# Fitting a nanobody to a monooxygenase

An arginine projects from a leucine-rich helix on our target, an antibiotic biosynthesis monooxygenase from Actinomycetota. Its tip is charged, while its long stem offers a surface for packing. Every structure and outcome here is computed, and none has been checked by experiment.

Target sequence: MSIVVVATAFPVPEHRAEVIAAFEEAITRVHDEPGVERYALHEGPDRLVMIEEYESAEARSEHLKGKALGDLRSALEGKLSSALDVQVLTPHPAGDPQKGAL

Starting nanobody: QVQLQESGGGLVQPGGSLRLSCAASGFTIDDYTMSWVRQAPGEGREWVSDILSEGGVIFYADSVKGRFTIARDNVKNTLYLLMDSLKSDDTAVYYCARSNRQFTFGVLSAYDHWGQGTQVTVSS

Predicted complex (target, then binder):
Amino acid sequence: MSIVVVATAFPVPEHRAEVIAAFEEAITRVHDEPGVERYALHEGPDRLVMIEEYESAEARSEHLKGKALGDLRSALEGKLSSALDVQVLTPHPAGDPQKGAL
Amino acid sequence: QVQLQESGGGLVQPGGSLRLSCAASGFTIDDYTMSWVRQAPGEGREWVSDILSEGGVIFYADSVKGRFTIARDNVKNTLYLLMDSLKSDDTAVYYCARSNRQFTFGVLSAYDHWGQGTQVTVSS
């Protein structure tokens, strides 16, 4: 069963560029991990949002244990104003397959 | 009443080892992200390690990777920090902390309960 994750980071403003760079580094590595179907960074005025999709809970568990996430964690130390907001979601496809599903 | 009680600190020579314990009561540690955070003399609190409720996923600060091991015993409801190859820079008060957030990324405001701390002194 696929899993969608919405992870929101709140960078300290002075470190925003560094946080973006750290996510960009993680993206190149995460895209090579088995079972990762989407790992896509989005920007808001005061936040960064990673929209993620895993083919299974096992794929997500392996991502959580992976070196890419561990290195990202280290790179972000001291650069966030709050803990990540992480929402783990079950897909609810509806309507047009392209517009109503990820 | 949520309580966290650390123990196992002490004086040790460089290169030595210690095991810290954190006994938890009032909640099940397996349900929360549990952490070790330390504070060296005259400094702010520095995150050391997290163990997440989800799958037992573990993170370490770069300064302790390869030397420290976080673990939990769900039967005893106790968190551990196994500290090897200790250096003088590891001298600090070590706190056990709880968060209802999975991913703290070392942000101290994410912890909603703290223990009283246990002193670790690494001295030749």
């Amino acid at each position: 069963m696929s899993i969608v994750v919405v992870a929101t980071a709140f960078p300290v403003p002075e470190h925003r560029a560094e946080v973006i760079a750290a996510f960009e580094e993680a993206i190149t590595r995460v895209h090579d991990e088995p079972g990762v179907e989407r790992y896509a960074l989005h920007e808001g005025p005061d936040r960064l949002v990673m929209i993620e999709e895993y083919e299974s809970a096992e794929a997500r568990s392996e991502h959580l244990k992976g070196k890419a996430l561990g290195d990202l964690r280290s790179a972000l130390e001291g650069k966030l104003s709050s803990a990540l907001d992480v929402q783990v979601l079950t897909p609810h496809p509806a309507g047009d397959p392209q517009k109503g599903a990820l | 009443q949520v309580q966290l009680q650390e123990s196992g600190g002490g004086l040790v020579q460089p290169g030595g080892s210690l095991r810290l314990s954190c006994a938890a009561s009032g909640f099940t540690i397996d349900d929360y992200t549990m952490s070790w955070v330390r504070q060296a003399p005259g400094e702010g609190r520095e995150w050391v390690s997290d163990i997440l409720s989800e799958g037992g996923v573990i993170f370490y600060a770069d300064s302790v990777k390869g030397r420290f091991t976080i673990a939990r015993d769900n039967v005893k409801n106790t968190l551990y920090l196994l500290m090897d190859s200790l250096k003088s820079d590891d001298t600090a008060v070590y706190y056990c902390a709880r968060s209802n957030r999975q991913f703290t990324f070392g942000v101290l405001s994410a912890y909603d309960h703290w223990g009283q701390g246990t002193q670790v002194t690494v001295s030749s």

Numbering is sequential along each chain, with no antibody scheme. Initially, binder W47, F59 and F105 surround that arginine, target R73. The binder's CDR2 loop lies against target L64, and CDR3 reaches target L80 through V86. Each variant alters the incumbent, the best design so far.

## The aromatic side chains and their neighbours

What happens with R to K at position 101, F to H at 103, F to L at 105 and G to K at 106?

Result: The variant is expected to be a weaker binder. The original F103 covers target L64 and V86, and F105 meets target R73 and nearby leucines. Losing both phenyl rings may cost packing, but the variant has no reliable pose to confirm this.

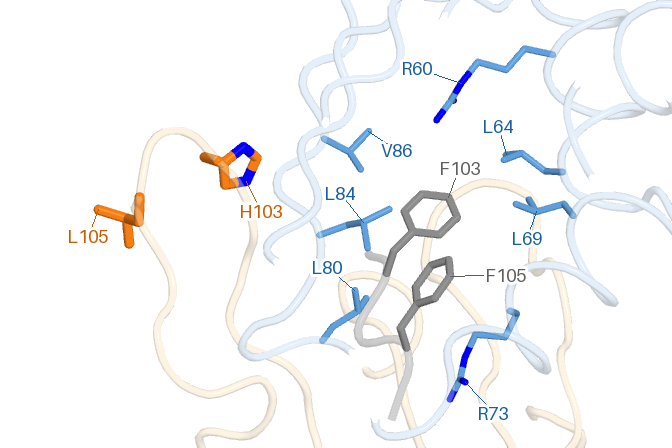
F to H at 103 and F to L at 105 are overlaid on the earlier pose, old side chains gray and new orange, with target residues including L64, R73 and L84 blue. Each close-up shows one of several predicted models, with close polar atoms joined by dashes; the text counts only contacts that most of the models share.

How about F to L at position 59 with F to M at 105?

Result: This pair comes out behind in the prediction. Binder F59 normally rests on target L69, G70 and R73. Both replacements remove flat rings from around the arginine, though the new arrangement is uncertain.

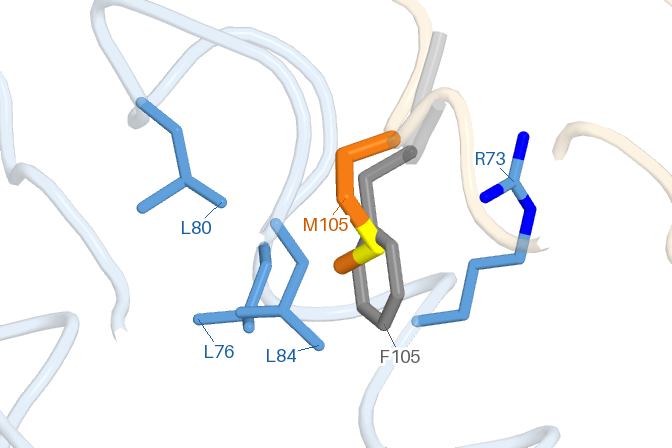
F to M at 105 appears with target R73, L76, L80 and L84.

What follows from E to Y at position 54, V to A at 57 and F to W at 105?

Result: Weaker binding is expected. Tyrosine cannot keep the salt bridge between binder E54 and target R60, a plausible cost, but no dependable pose emerges.

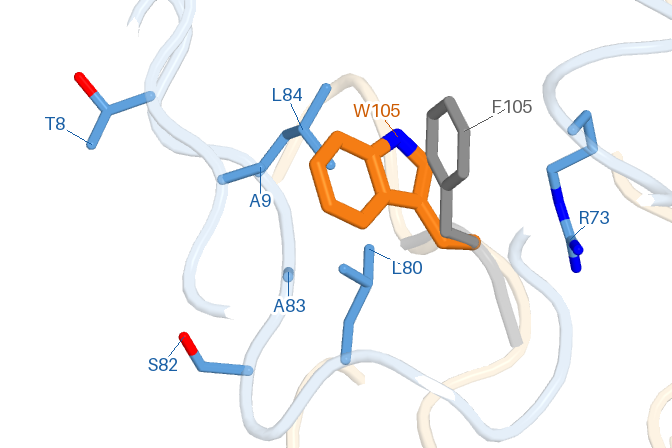
F to W at 105 is overlaid on the earlier pose, near target R73, L80 and L84.

And R to K at position 101 with F to W at 105?

Result: The variant comes out ahead in the prediction and becomes the incumbent. Lysine rests on target A83 as arginine did. Tryptophan keeps phenylalanine's contacts with target R73, L76, L80 and L84 and adds L69 and L72. Fuller burial probably helps, although neither replacement is isolated.

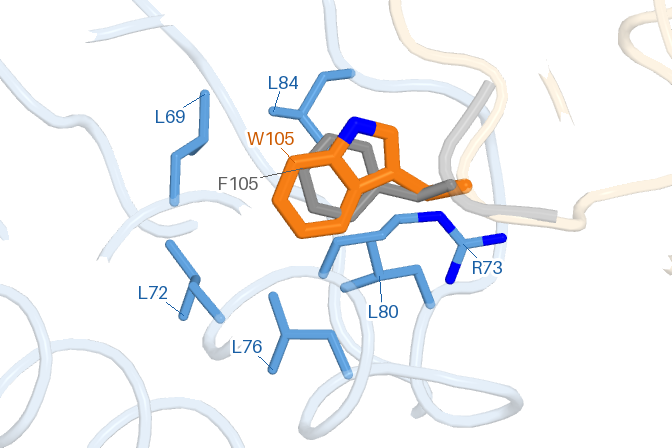
F to W at 105 is shown among target L69, L72, R73 and L76.

## CDR3 and the target's loop and strand

What do G to A at position 55, Q to L at 102 and F to L at 103 do?

Result: A stronger binder is expected, and all three carry forward. A55 now grazes target S61, and L102 brushes target R60 and V86. L103 gives up target L64 but retains L84 and V86, including the backbone hydrogen bond to L84. These modest shifts single out no cause.

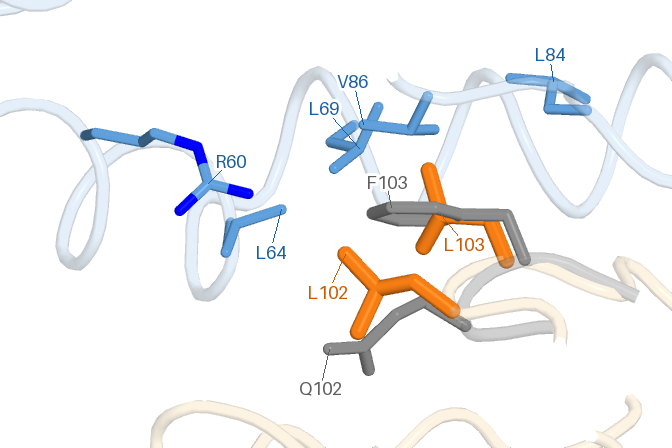
F to L at 103 and Q to L at 102 appear with target R60, L64, L84 and V86.

Where do E to D at position 54, K to W at 101 and G to Q at 106 lead?

Result: The design falls far behind in the prediction. Aspartate shortens the reach toward target R60, while bulkier side chains arrive beside target A83 and R73. Without a trustworthy pose, each remains a suspect.

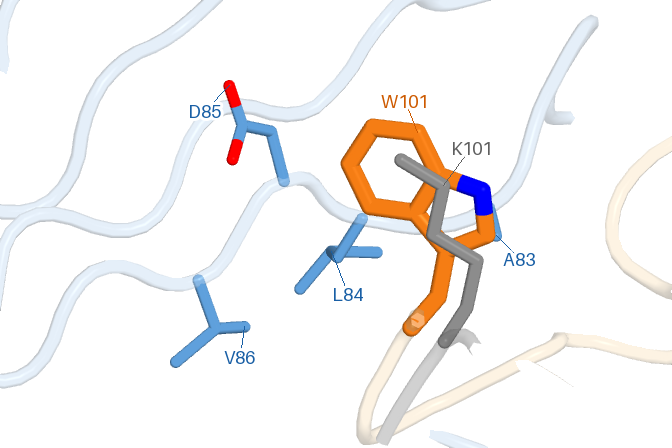
K to W at 101 is drawn beside target A83 through V86.

What about K to P at position 101 alone?

Result: A much weaker binder is expected. Position 101 leaves target A83, L103 leaves target V86, and W105 loses a backbone hydrogen bond with target R73. New contacts, including a salt bridge from binder D50 to that arginine, do not compensate. Proline's rigid backbone may distort the loop.

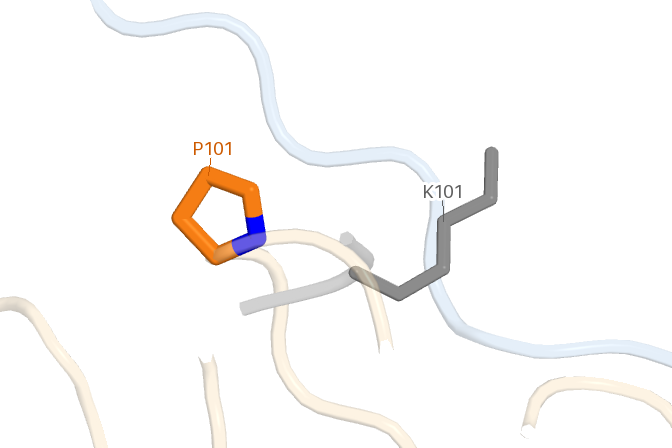
K to P at 101 is shown with the old binder overlaid on the new pose and no target residue near enough to draw.

How do V to Y at position 57, L to F at 103 and G to D at 106 fare?

Result: They come out far behind in the prediction. The variant cannot be placed reliably. Tyrosine may crowd target L64, where valine sits, or the loop may need glycine's flexibility.

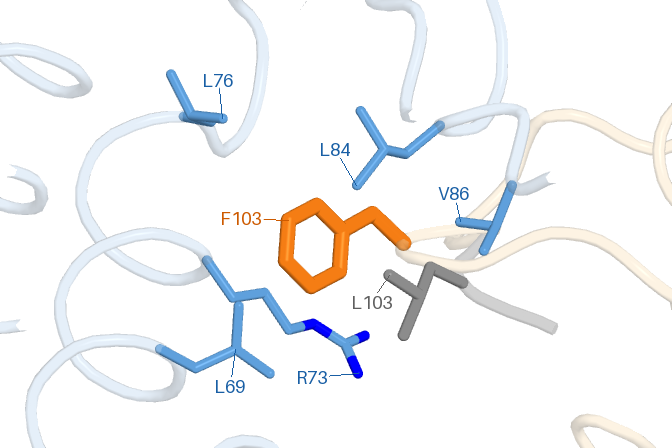
L to F at 103 appears with target L69, L84 and V86.

What if we combine A to Y at position 55, F to L at 59, L to F at 103 and G to L at 106?

Result: Predicted binding is much weaker. The pose shifts, with Y55 meeting target A57 and R60, and F103 and L106 gaining target leucines. Meanwhile, position 59 loses its helix packing and W105 leaves target L69 and L72. The new contacts apparently displace more useful ones.

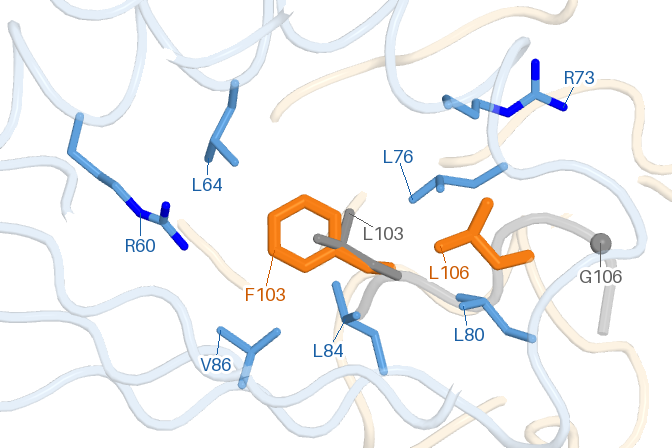
L to F at 103 and G to L at 106 are shown with target L64, L76, L80 and L84.

## CDR2 and the helical face

What does V to A at position 57 do by itself?

Result: It comes out ahead in the prediction and is kept. Alanine holds target L64 and adds target K65, while binder A55 settles onto target S61 and binder V107 onto target A83. A smaller side chain seems to permit a closer fit. This also makes tyrosine at 54 the likelier liability in the earlier variant containing both.

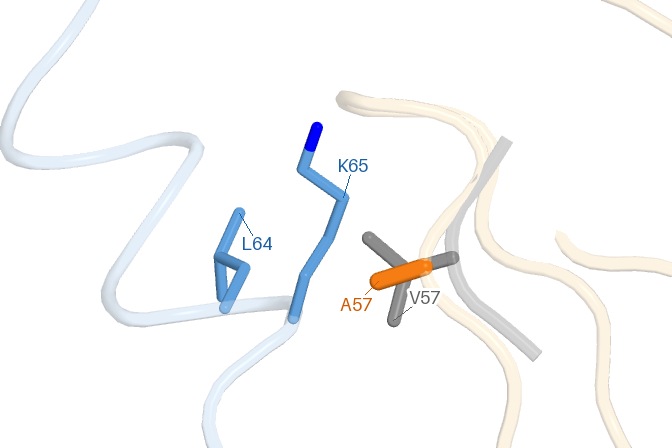
V to A at 57 faces target L64 and K65.

And F to I at position 59?

Result: This is expected to be a much weaker binder. Packing against target L69, G70 and R73 dwindles to a glancing touch on R73. Isoleucine is hydrophobic too, but its branched shape probably cannot lie over the helix's glycine as a flat ring does.

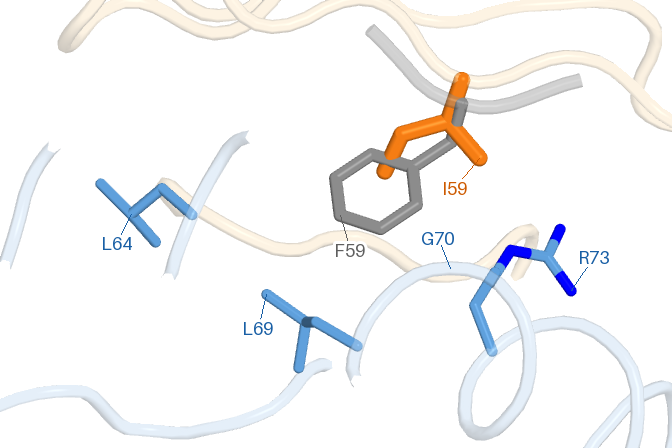
F to I at 59 appears with target L64, L69, G70 and R73.

## The rim of the interface

What comes of D to S at position 31 and I to T at 58?

Result: The prediction is about level, so the incumbent stays. Neither position has a lasting contact with the target before or after.

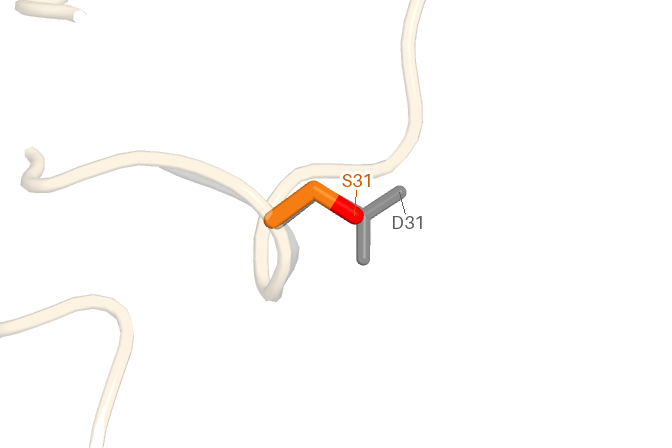
D to S at 31 is shown with no target residue close enough to draw.

How about A to D at position 57 with V to T at 107?

Result: Much weaker binding is expected. In the incumbent, A57 lies against target L64 and K65, and V107 against target L80, S82 and A83. Burying polar groups there may be costly, though the variant's pose is unresolved.

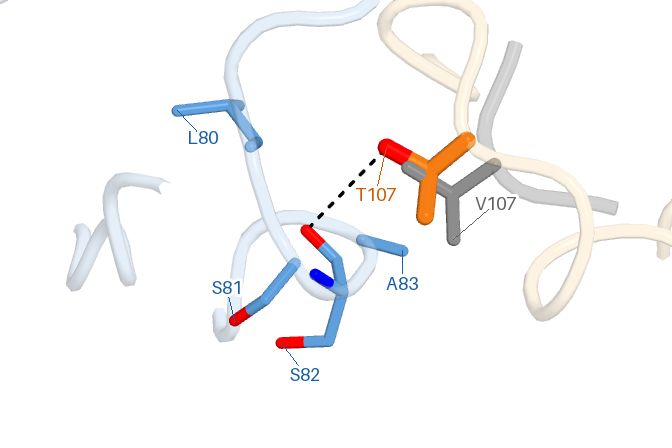
V to T at 107 is drawn beside target L80 through A83.

What happens with D to S at positions 30 and 31, I to T at 58 and T to V at 104?

Result: The combination comes out ahead in the prediction and takes over as incumbent. Of these positions, only 104 even grazes the target, at A83, both before and after. L102 gains target V86, but W105 and V107 lose target L80, and W105 loses its backbone hydrogen bond with target R73. The contacts do not explain the gain. The earlier level result hints at position 30 or 104.

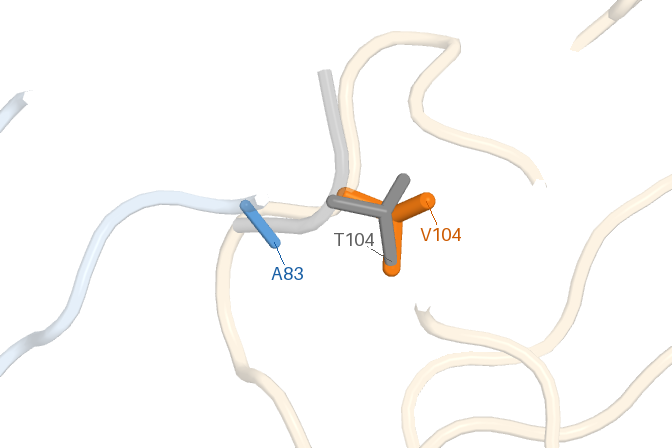
T to V at 104 appears beside target A83.

## The leucine patch and its borders

Where do A to E at position 55, A to V at 57, L to F at 103 and W to F at 105 take us?

Result: The variant lands far behind in the prediction. E55 hydrogen bonds to target S61 and F103 reaches target L64 and L69, but position 105 loses target L69 and L72. Binder E54 also stops packing against target R60, and binder D62 loses its hydrogen bond to target S74. The losses seem to outweigh the gains.

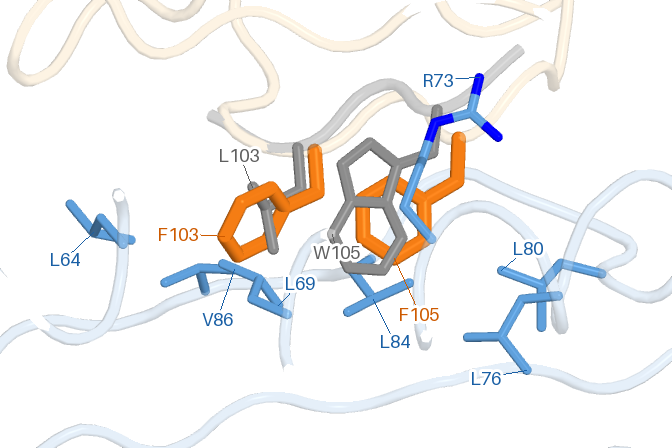
W to F at 105 and L to F at 103 are shown with target L64, L69, R73 and L84.

What about L to M at position 52 with F to L at 59?

Result: A far weaker binder is expected. Position 52 skims target L64 either way. L59 keeps target R73 but loses L69 and G70, and the hydrogen bonds from binder D62 and K65 to target S74 disappear. As with isoleucine, the missing ring is the likely cause.

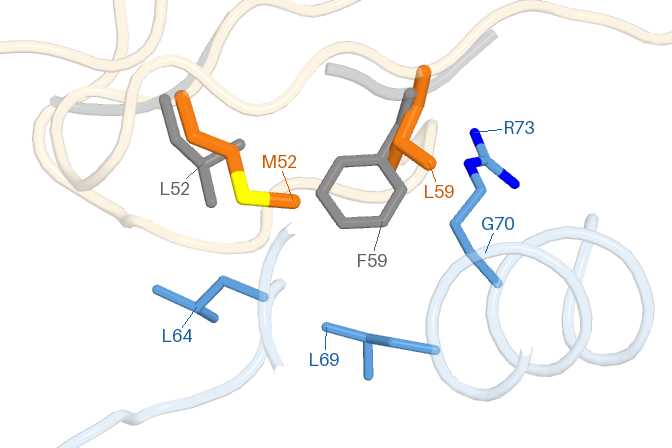
F to L at 59 and L to M at 52 appear with target L64, L69, G70 and R73.

How do A to V at position 57 and W to F at 105 fare as a pair?

Result: They come out behind in the prediction. Valine keeps alanine's partners, but phenylalanine trades target L69 and L72 for L80. Packing on target R60 and S61 also goes, as does binder D62's bond to target S74. Either reversal may contribute.

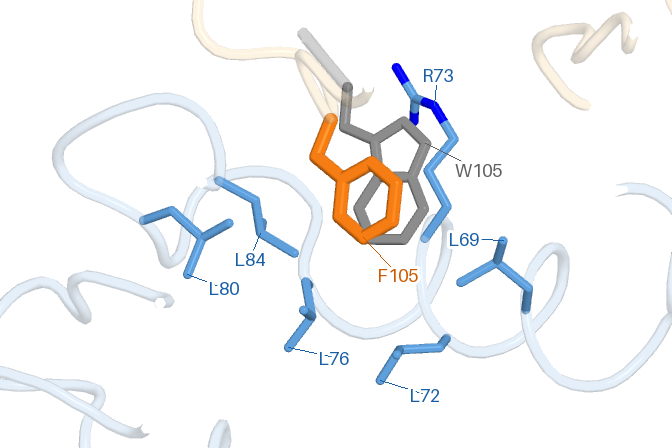
W to F at 105 is drawn among target L69, L72, R73 and L80.

What does V to L at position 107 do?

Result: The variant is expected to bind more weakly. Leucine keeps target S82 but exchanges A83 for S81, suggesting that the longer side chain fits this loop less well.

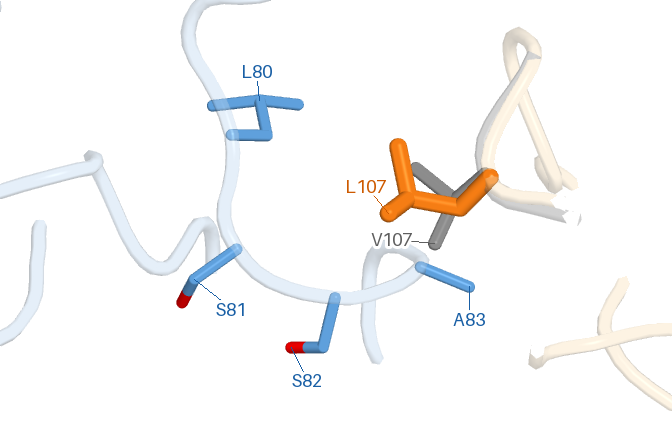
V to L at 107 appears with target L80 through A83.

## The interface as a whole

The best design carries S30, S31, A55, A57, T58, K101, L102, L103, V104 and W105. It comes out far ahead of the start in the prediction, with a confidently modelled interface.

Final nanobody: QVQLQESGGGLVQPGGSLRLSCAASGFTISSYTMSWVRQAPGEGREWVSDILSEAGATFYADSVKGRFTIARDNVKNTLYLLMDSLKSDDTAVYYCARSNKLLVWGVLSAYDHWGQGTQVTVSS

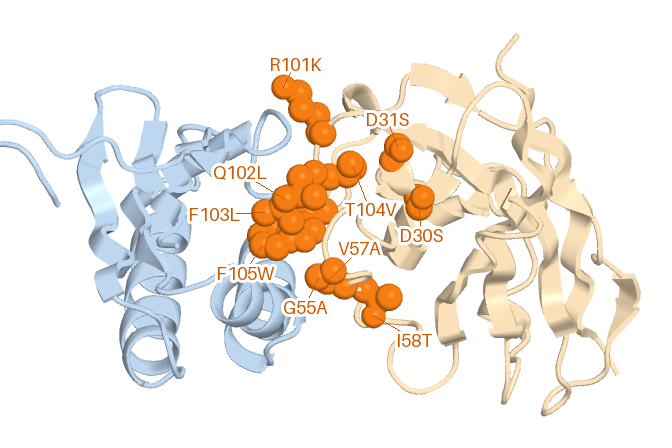
The final complex shows the target in pale blue and the binder in pale orange, with side chains changed from the start as orange spheres.

The predictions favor aromatic rings around target R73: phenylalanine at binder 59, lying over target L69 and G70, and tryptophan at binder 105, reaching into the leucine patch. They favor a small alanine at 57 against target L64 and K65, and valine over leucine at 107. The favored design also sets L102 and L103 against target V86 and K101 against target A83, with salt bridges from E54 to target R60 and from D62 to target R73.

They disfavor aliphatic replacements at 59 and proline at 101. Less certainly, since the evidence comes from combined replacements, they disfavor changing E54, placing a bulky or charged residue at 57, or giving G106 a large or charged side chain.